Nanobody variants against yeast mitochondrial acyl carrier protein

The target was the mitochondrial acyl carrier protein of Saccharomyces cerevisiae.

Target sequence: SANLSKDQVSQRVIDVIKAFDKNSPNIANKQISSDTQFHKDLGLDSLDTVELLVAIEEEFDIEIPDKVADELRSVGETVDYIASNPDAN

Starting nanobody (VHH), numbered sequentially along the chain: QLQLQESGPGLVKPSETLSLTCTVSGGSVLRRKQIGSWIRQPPGKGLEWIGHIDHSGSTNYNPSLKNRVTISVDTSKNQFSLKLSSVTAADTAVYYCARGVLFTGYILSRGQGTLVTVSS

Predicted complex (target, then binder):
């Protein structure tokens, strides 16, 4: 988006993740960073990841193409995609 | 921030049609991976799923209600709607609209709910 900084996108993505019901029980106490991986660090399977990414689409009012969504494995990759997306609000 | 707001009459007479609208603000009404859902909670009871509609207009309804339920979407008004025909006192409940993930039903967001009383 023209008006969203990478830091703003990162914080909003992290907030969505912290609100996501399917994370492992201890996520509220963990530091989430750009290196955080959905499967390895948050314990999300592929279906959980679809649900998380749809929640992120809702937050930013965008649609992530399936081919892109299949390649987003970490917080940082997701933030980078959203920050480069001109439609993100 | 995306918000959902239920609107419609709070009092409906028996045998008439209950009609509610969910207005979506701060985002689009339905994207490809999303559903718009209606859920209700009768007094003192648990939540009951009524049905949902996806971005293509395809609907799924609770089998116990399906003969009486119509859910529709109006993208030009950024709304989706519930009509429940032939109501009785048993249909008195708090009605919620919600947005969820297609295929899984995971709830993304939910309205505050609106009480609808069926009474003479």
């Amino acid at each position: 988006s023209a008006n969203l900084s990478k830091d703003q996108v990162s914080q909003r993505v992290i907030d969505v993740i912290k609100a996501f019901d399917k994370n492992s029980p201890n996520i509220a106490n963990k530091q989430i960073s750009s290196d955080t991986q959905f499967h390895k660090d948050l314990g999300l399977d592929s279906l959980d990841t679809v649900e998380l990414l749809v929640a992120i689409e809702e937050e930013f009012d965008i649609e992530i193409p399936d081919k892109v969504a299949d390649e987003l494995r970490s917080v940082g990759e997701t933030v980078d995609y959203i920050a480069s997306n001109p439609d993100a609000n | 921030q995306l918000q959902l707001q239920e609107s419609g009459p709070g009092l409906v007479k028996p045998s008439e049609t209950l009609s509610l609208t969910c207005t979506v603000s701060g985002g689009s009404v339905l994207r490809r991976k999303q559903i718009g859902s209606w859920i209700r909670q009768p007094p003192g009871k648990g939540l009951e799923w009524i049905g949902h509609i996806d971005h293509s207009g395809s609907t799924n309804y609770n089998p116990s209600l399906k003969n009486r339920v119509t859910i529709s979407v109006d993208t030009s008004k950024n709304q989706f709607s519930l009509k429940l025909s032939s109501v009785t006192a048993a249909d008195t409940a708090v009605y919620y609209c919600a947005r969820g993930v297609l295929f899984t039903g995971y709830i993304l967001s939910r309205g505050q709910g609106t009480l609808v009383t069926v009474s003479s």

Nothing here was measured: the structures were predicted, and every statement about binding was inferred from them.

(1) G27K in CDR1 and T104Q in CDR3 were together predicted to impair binding relative to the starting nanobody, which remained the reference. Binder G27 had only grazed target D61, whereas T104 had rested against target L47 and E51 and hydrogen-bonded to E51. Both replacements added bulk, but the mutant could not be placed reliably on the target, and the loss could not be assigned to either mutation.

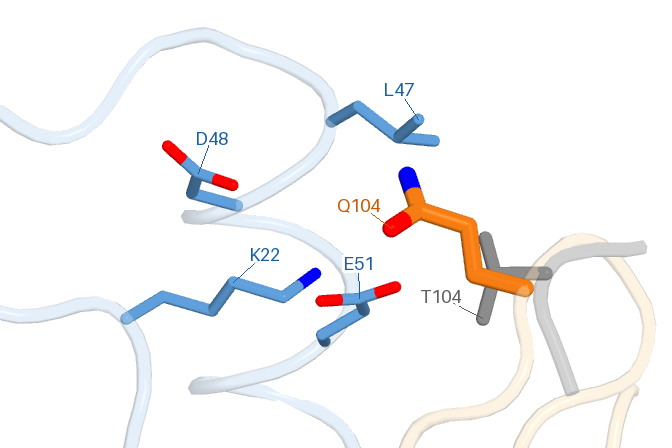
T104Q overlaid on the reference pose, with the old side chain in gray, the new one in orange and target K22, L47, D48 and E51 in blue. These views use one predicted model apiece and draw its polar contacts as dashes; the discussion ignores those that don't recur across predictions.

(2) The CDR3 double mutant Y106F, L108G was predicted to bind more weakly and was set aside. In the reference, Y106 lay against target F20, K22 and E51 and hydrogen-bonded to the backbone of D21, while L108 covered target V54, A55 and E58. The mutations removed the tyrosine hydroxyl and the entire leucine side chain. Either loss could have mattered, and no dependable model of the complex emerged.

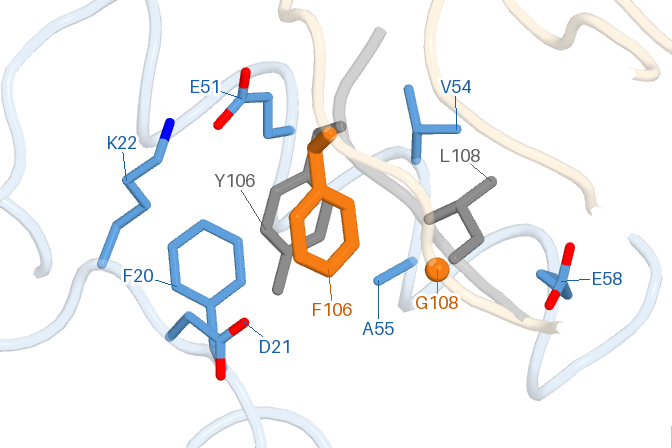
Y106F and L108G superimposed on the reference pose, beside target F20, D21, K22, E51, V54, A55 and E58.

(3) T104L was predicted to destabilize the complex and was not kept. A leucine side chain cannot supply the hydrogen bond that threonine had made to target E51, and it needs more room beside target L47. Although the mutant's binding mode was uncertain, the result suggested that extra hydrophobic surface was a poor exchange for a compact hydroxyl group.

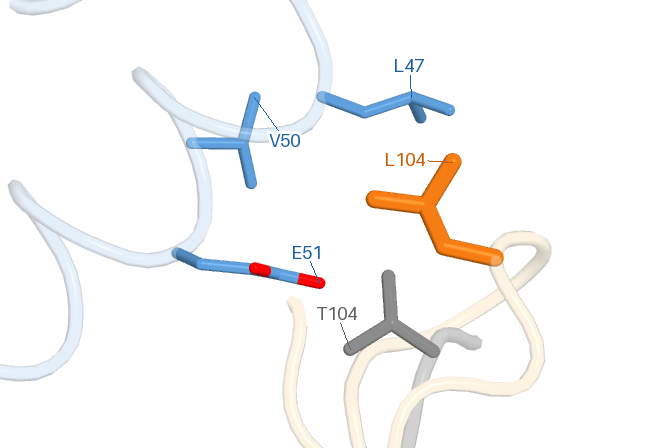
T104L with target L47, V50 and E51.

(4) With R31Y in CDR1, the nanobody was predicted to bind more weakly, so arginine was retained. R31 had formed a salt bridge with target D61, hydrogen-bonded to its backbone and lain along D61 and I62. The contacts of tyrosine could not be established, but removing a positive charge from this acidic loop was a plausible cause.

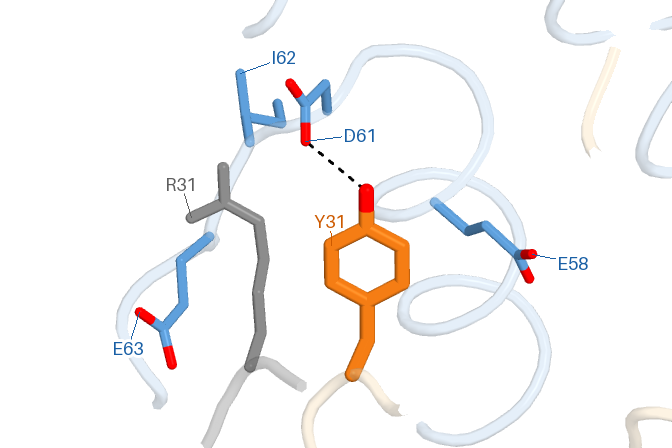
R31Y with target E58, D61, I62 and E63.

(5) Y106N was predicted to impair binding, leaving the reference unchanged. Asparagine can form hydrogen bonds, but it lacks the reach and the broad ring with which tyrosine had met target F20, K22 and E51. Loss of that packing probably contributed, although the mutant gave no reliable pose in which to check this.

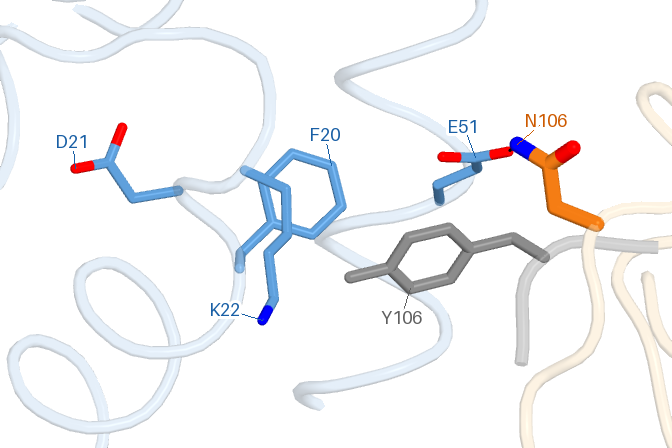
Y106N with target F20, D21, K22 and E51.

(6) At the same position, Y106R was predicted to destabilize the complex and was discarded. Arginine is long and could in principle pair with target E51, but the tyrosine it replaced had also touched the positively charged target K22. No well-defined complex was obtained. Length and positive charge apparently did not substitute for a rigid aromatic ring on this mixed surface.

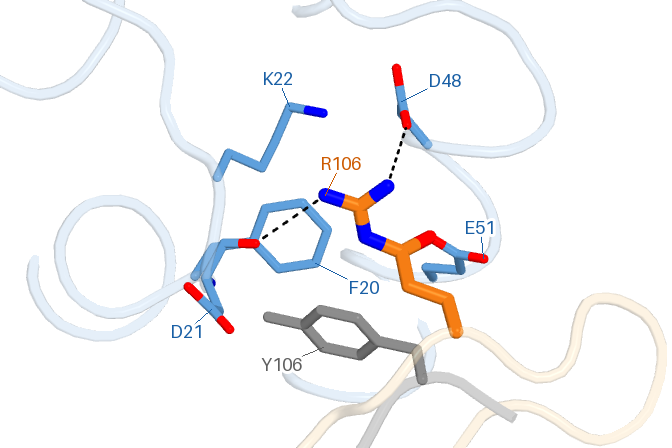
Y106R with target F20, D21, K22, D48 and E51.

(7) A mutant combining R31K in CDR1 with V101Y in CDR3 was predicted to bind more weakly and was not carried forward. Lysine preserved the charge that had faced target D61, though not arginine's flat, hydrogen-bonding guanidinium group. Tyrosine may have been too large for the place where V101 had sat against target E51 and V54. The pose was unresolved, and neither mutation was tested alone.

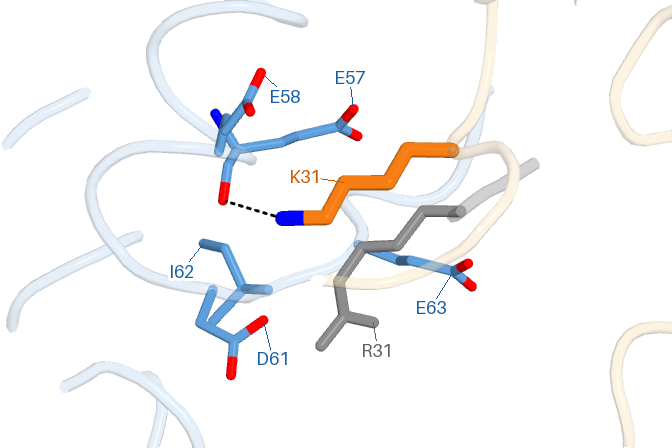
R31K with target E57, E58, D61, I62 and E63.

(8) Y106D was predicted to impair binding, and tyrosine stayed. Aspartate removed the ring that had contacted target F20 and K22, and introduced a negative charge at a position next to target E51. Its placement was uncertain. Repulsion may have added to the penalty, but was not needed to explain it, since neutral and positive replacements had also fared worse.

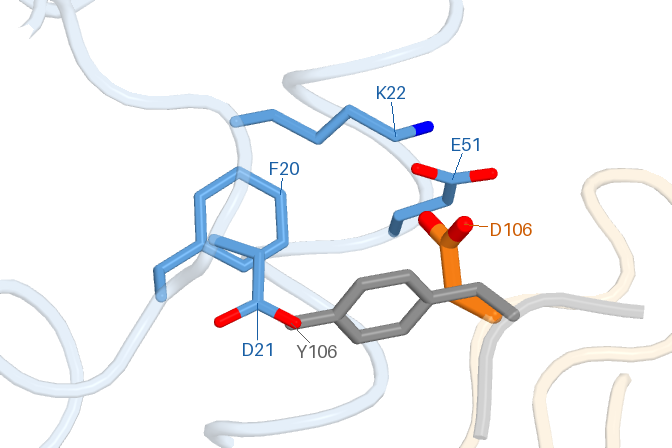
Y106D overlaid on the reference pose, near target F20, D21, K22 and E51.

(9) T104S was predicted to leave binding essentially unchanged, and the reference kept threonine. Serine maintained both the hydrogen bond and the packing with target E51, while the contact with target L47 disappeared. The methyl group of threonine thus seemed dispensable as long as a small side chain presented a hydroxyl to the glutamate.

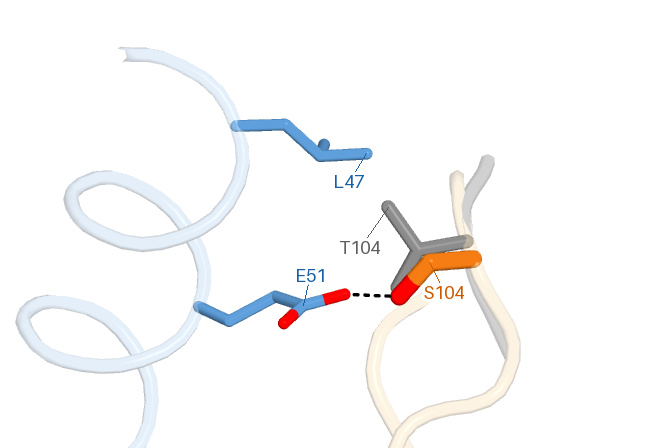
T104S with target L47 and E51.

(10) The T104Y mutant was predicted to bind more weakly and was dropped. Tyrosine also bears a hydroxyl, but holds it much farther from the backbone, at the end of a ring. The space that threonine had occupied beside target L47 and E51 probably could not accommodate this, though the modelled complex was too uncertain to show a clash.

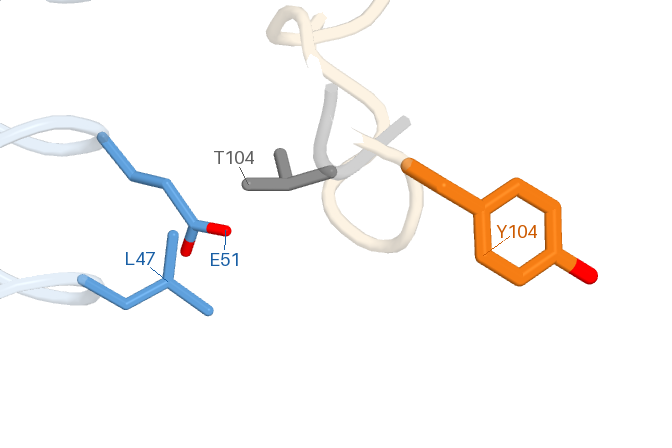
T104Y with target L47 and E51.

(11) Together, Y106N and L108V were predicted to destabilize the complex, and neither was adopted. The shorter valine might have reached less of target V54, A55 and E58 than leucine had, but the new contacts could not be assigned. Because Y106N had been unfavorable alone, this mutant said little about valine at position 108.

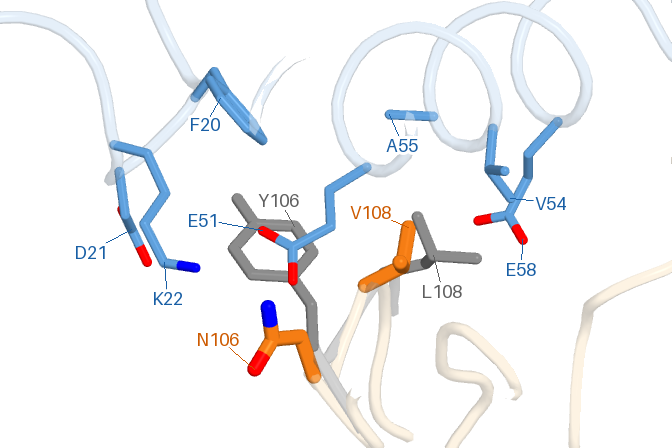
Y106N and L108V laid onto the reference pose, beside target F20, D21, K22, E51, V54, A55 and E58.

(12) F103V in CDR3 was predicted to improve binding, and this mutant became the reference. Neither phenylalanine nor valine made a persistent contact with the target. Elsewhere, binder K33 gained packing against target E57, and binder Y106 lost its hydrogen bond to the backbone of target D21. These contacts did not clearly explain the gain; the smaller, beta-branched residue may have altered how the loop settled.

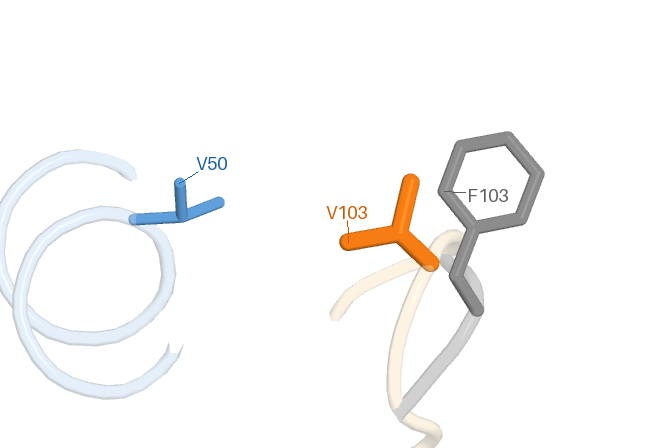
F103V with target V50.

(13) Added to F103V, the pair R32S in CDR1 and T104S in CDR3 was predicted to stabilize the complex, and both were carried forward. In the F103V reference, R32 had merely leaned on target E63, whereas serine hydrogen-bonded to it. S104 kept threonine's hydrogen bond and packing with target E51 and also touched target L47. The earlier neutral result for T104S pointed toward R32S, but it came from a different background, so the credit could not be divided here.

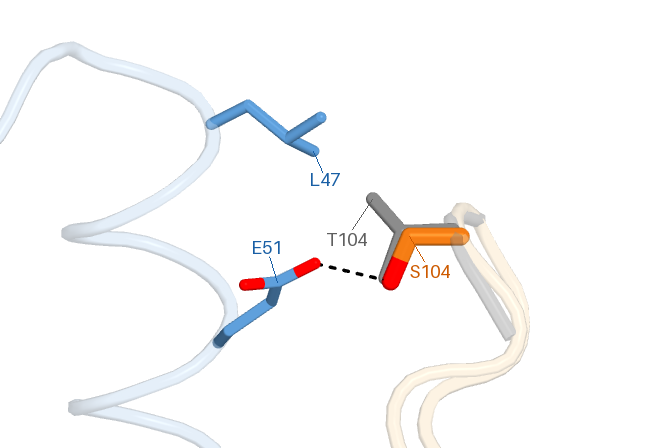
T104S beside target L47 and E51.

(14) S104N was predicted to impair binding, so serine was retained. Asparagine still touched and hydrogen-bonded to target E51, but no longer contacted target L47. That loss was unlikely to be the whole explanation, because mutant 9 had lost the same contact without penalty. Across the substitutions at this position, the simplest inference was that a small hydroxyl-bearing residue fitted better than a larger one, even one able to hydrogen-bond.

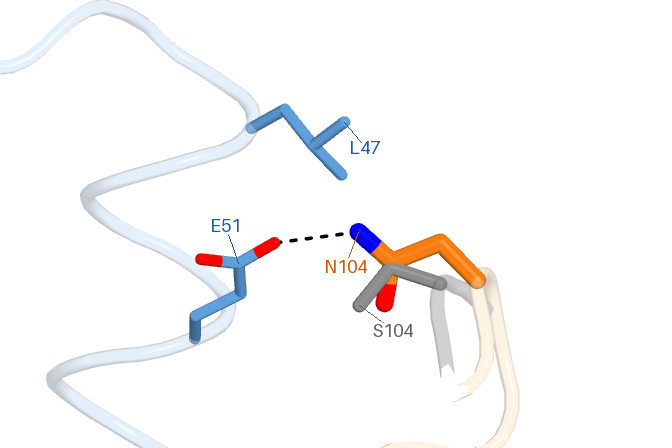
S104N with target L47 and E51.

(15) With R99K in CDR3, the nanobody was predicted to bind more tightly, and it replaced the reference. Lysine kept the salt bridge that arginine had made with target E58, but the surrounding contacts shifted. E58 gained a hydrogen bond from binder Q34 while losing its hydrogen bond with binder S109 and its packing with binder L108. Binder R31 also gained a hydrogen bond to the backbone of target I62. The smaller charged group may have allowed CDR1 to seat more favorably.

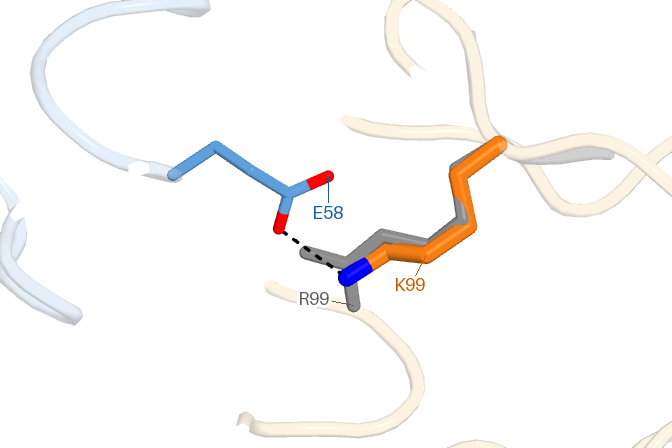
R99K with target E58.

(16) The reversion S32R was predicted to destabilize the complex and was not kept. S32 had hydrogen-bonded to target E63 through both its backbone and its side chain. Arginine instead formed salt bridges with target E63 and D66, while packing was lost between binder K33 and target E57 and between binder S104 and target E51. The added charge pairs apparently did not compensate for a poorer fit. This single mutation supported a benefit from S32 itself, at least in this background.

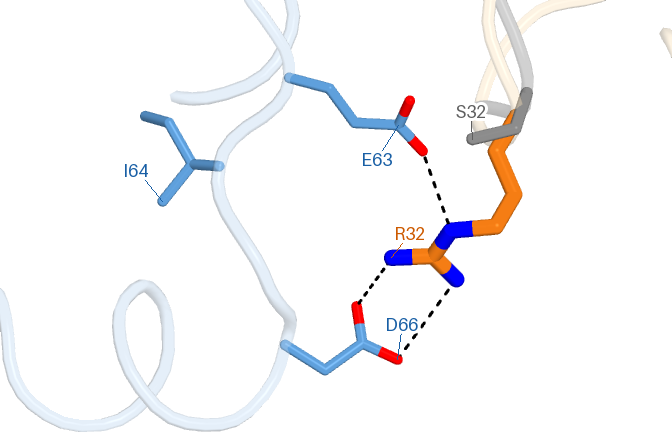
S32R with target E63, I64 and D66.

(17) The Y106S mutant was predicted to bind more weakly, and the reference stood. Serine hydrogen-bonded to target E51 but gave up tyrosine's packing against F20, K22 and E51. Binder V103 took over from S104 in contacting target L47, and binder K33 lost its packing with target E57. Since Y106 already lacked its hydrogen bond to target D21 in this reference, its value probably lay mainly in the ring.

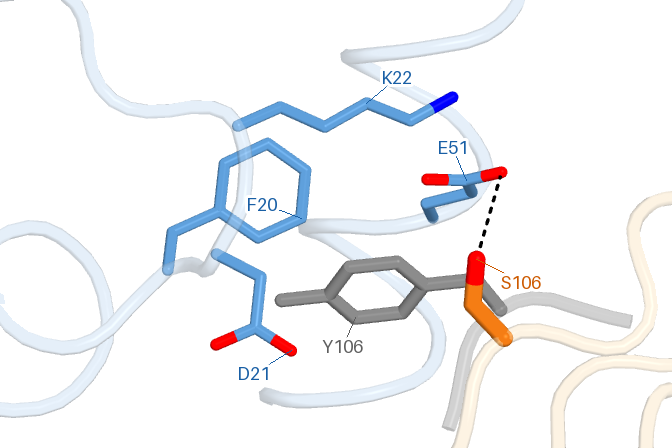
Y106S with target F20, D21, K22 and E51.

The best design overall was mutant 15, which carried R32S, R99K, F103V and T104S. Its interface was modelled with confidence, and it was predicted to bind far more tightly than the starting nanobody.

Final sequence: QLQLQESGPGLVKPSETLSLTCTVSGGSVLRSKQIGSWIRQPPGKGLEWIGHIDHSGSTNYNPSLKNRVTISVDTSKNQFSLKLSSVTAADTAVYYCAKGVLVSGYILSRGQGTLVTVSS

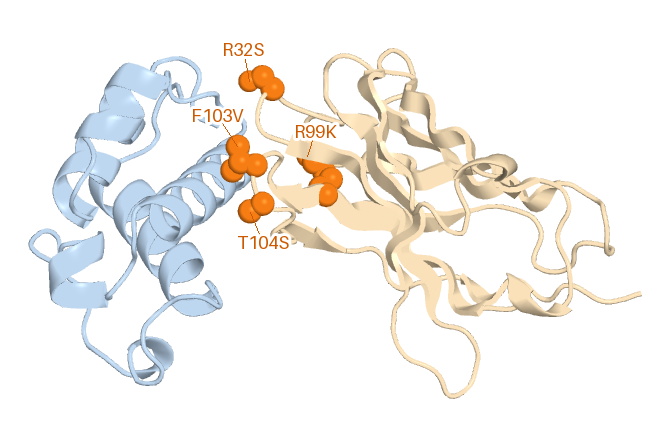
The whole final complex, with the target in pale blue, the binder in pale orange and the side chains that differ from the start as orange spheres.

Taken together, the predictions favored a binder that met this acidic surface with well-placed positive charges and short hydrogen-bonding groups. In CDR1 of the final model, R31 paired with target D61, and K33 paired with target E57 and D66 and hydrogen-bonded to the backbone of I64. Binder S28, S32 and Q34 hydrogen-bonded to target D61, E63 and E58, respectively. Target E58 also formed a salt bridge with binder K99 and touched framework L2. More charge was not always favored: serine was preferred to arginine at binder position 32, and at 99, where the charge was the same, lysine was preferred to arginine.

Along the rest of CDR3, the predictions favored serine or threonine at 104, facing target E51, and tyrosine at 106, spanning target F20, K22 and E51. Valine was preferred to phenylalanine at 103 despite having no steady contact. Binder V101 and L108 supplied aliphatic packing around target V54, although they were changed only in double mutants and their individual requirements remained open. The changes to avoid, according to the models, were larger residues at 104, polar or charged nonaromatic replacements for Y106, tyrosine in place of R31, and arginine at 32, even where it offered extra salt bridges.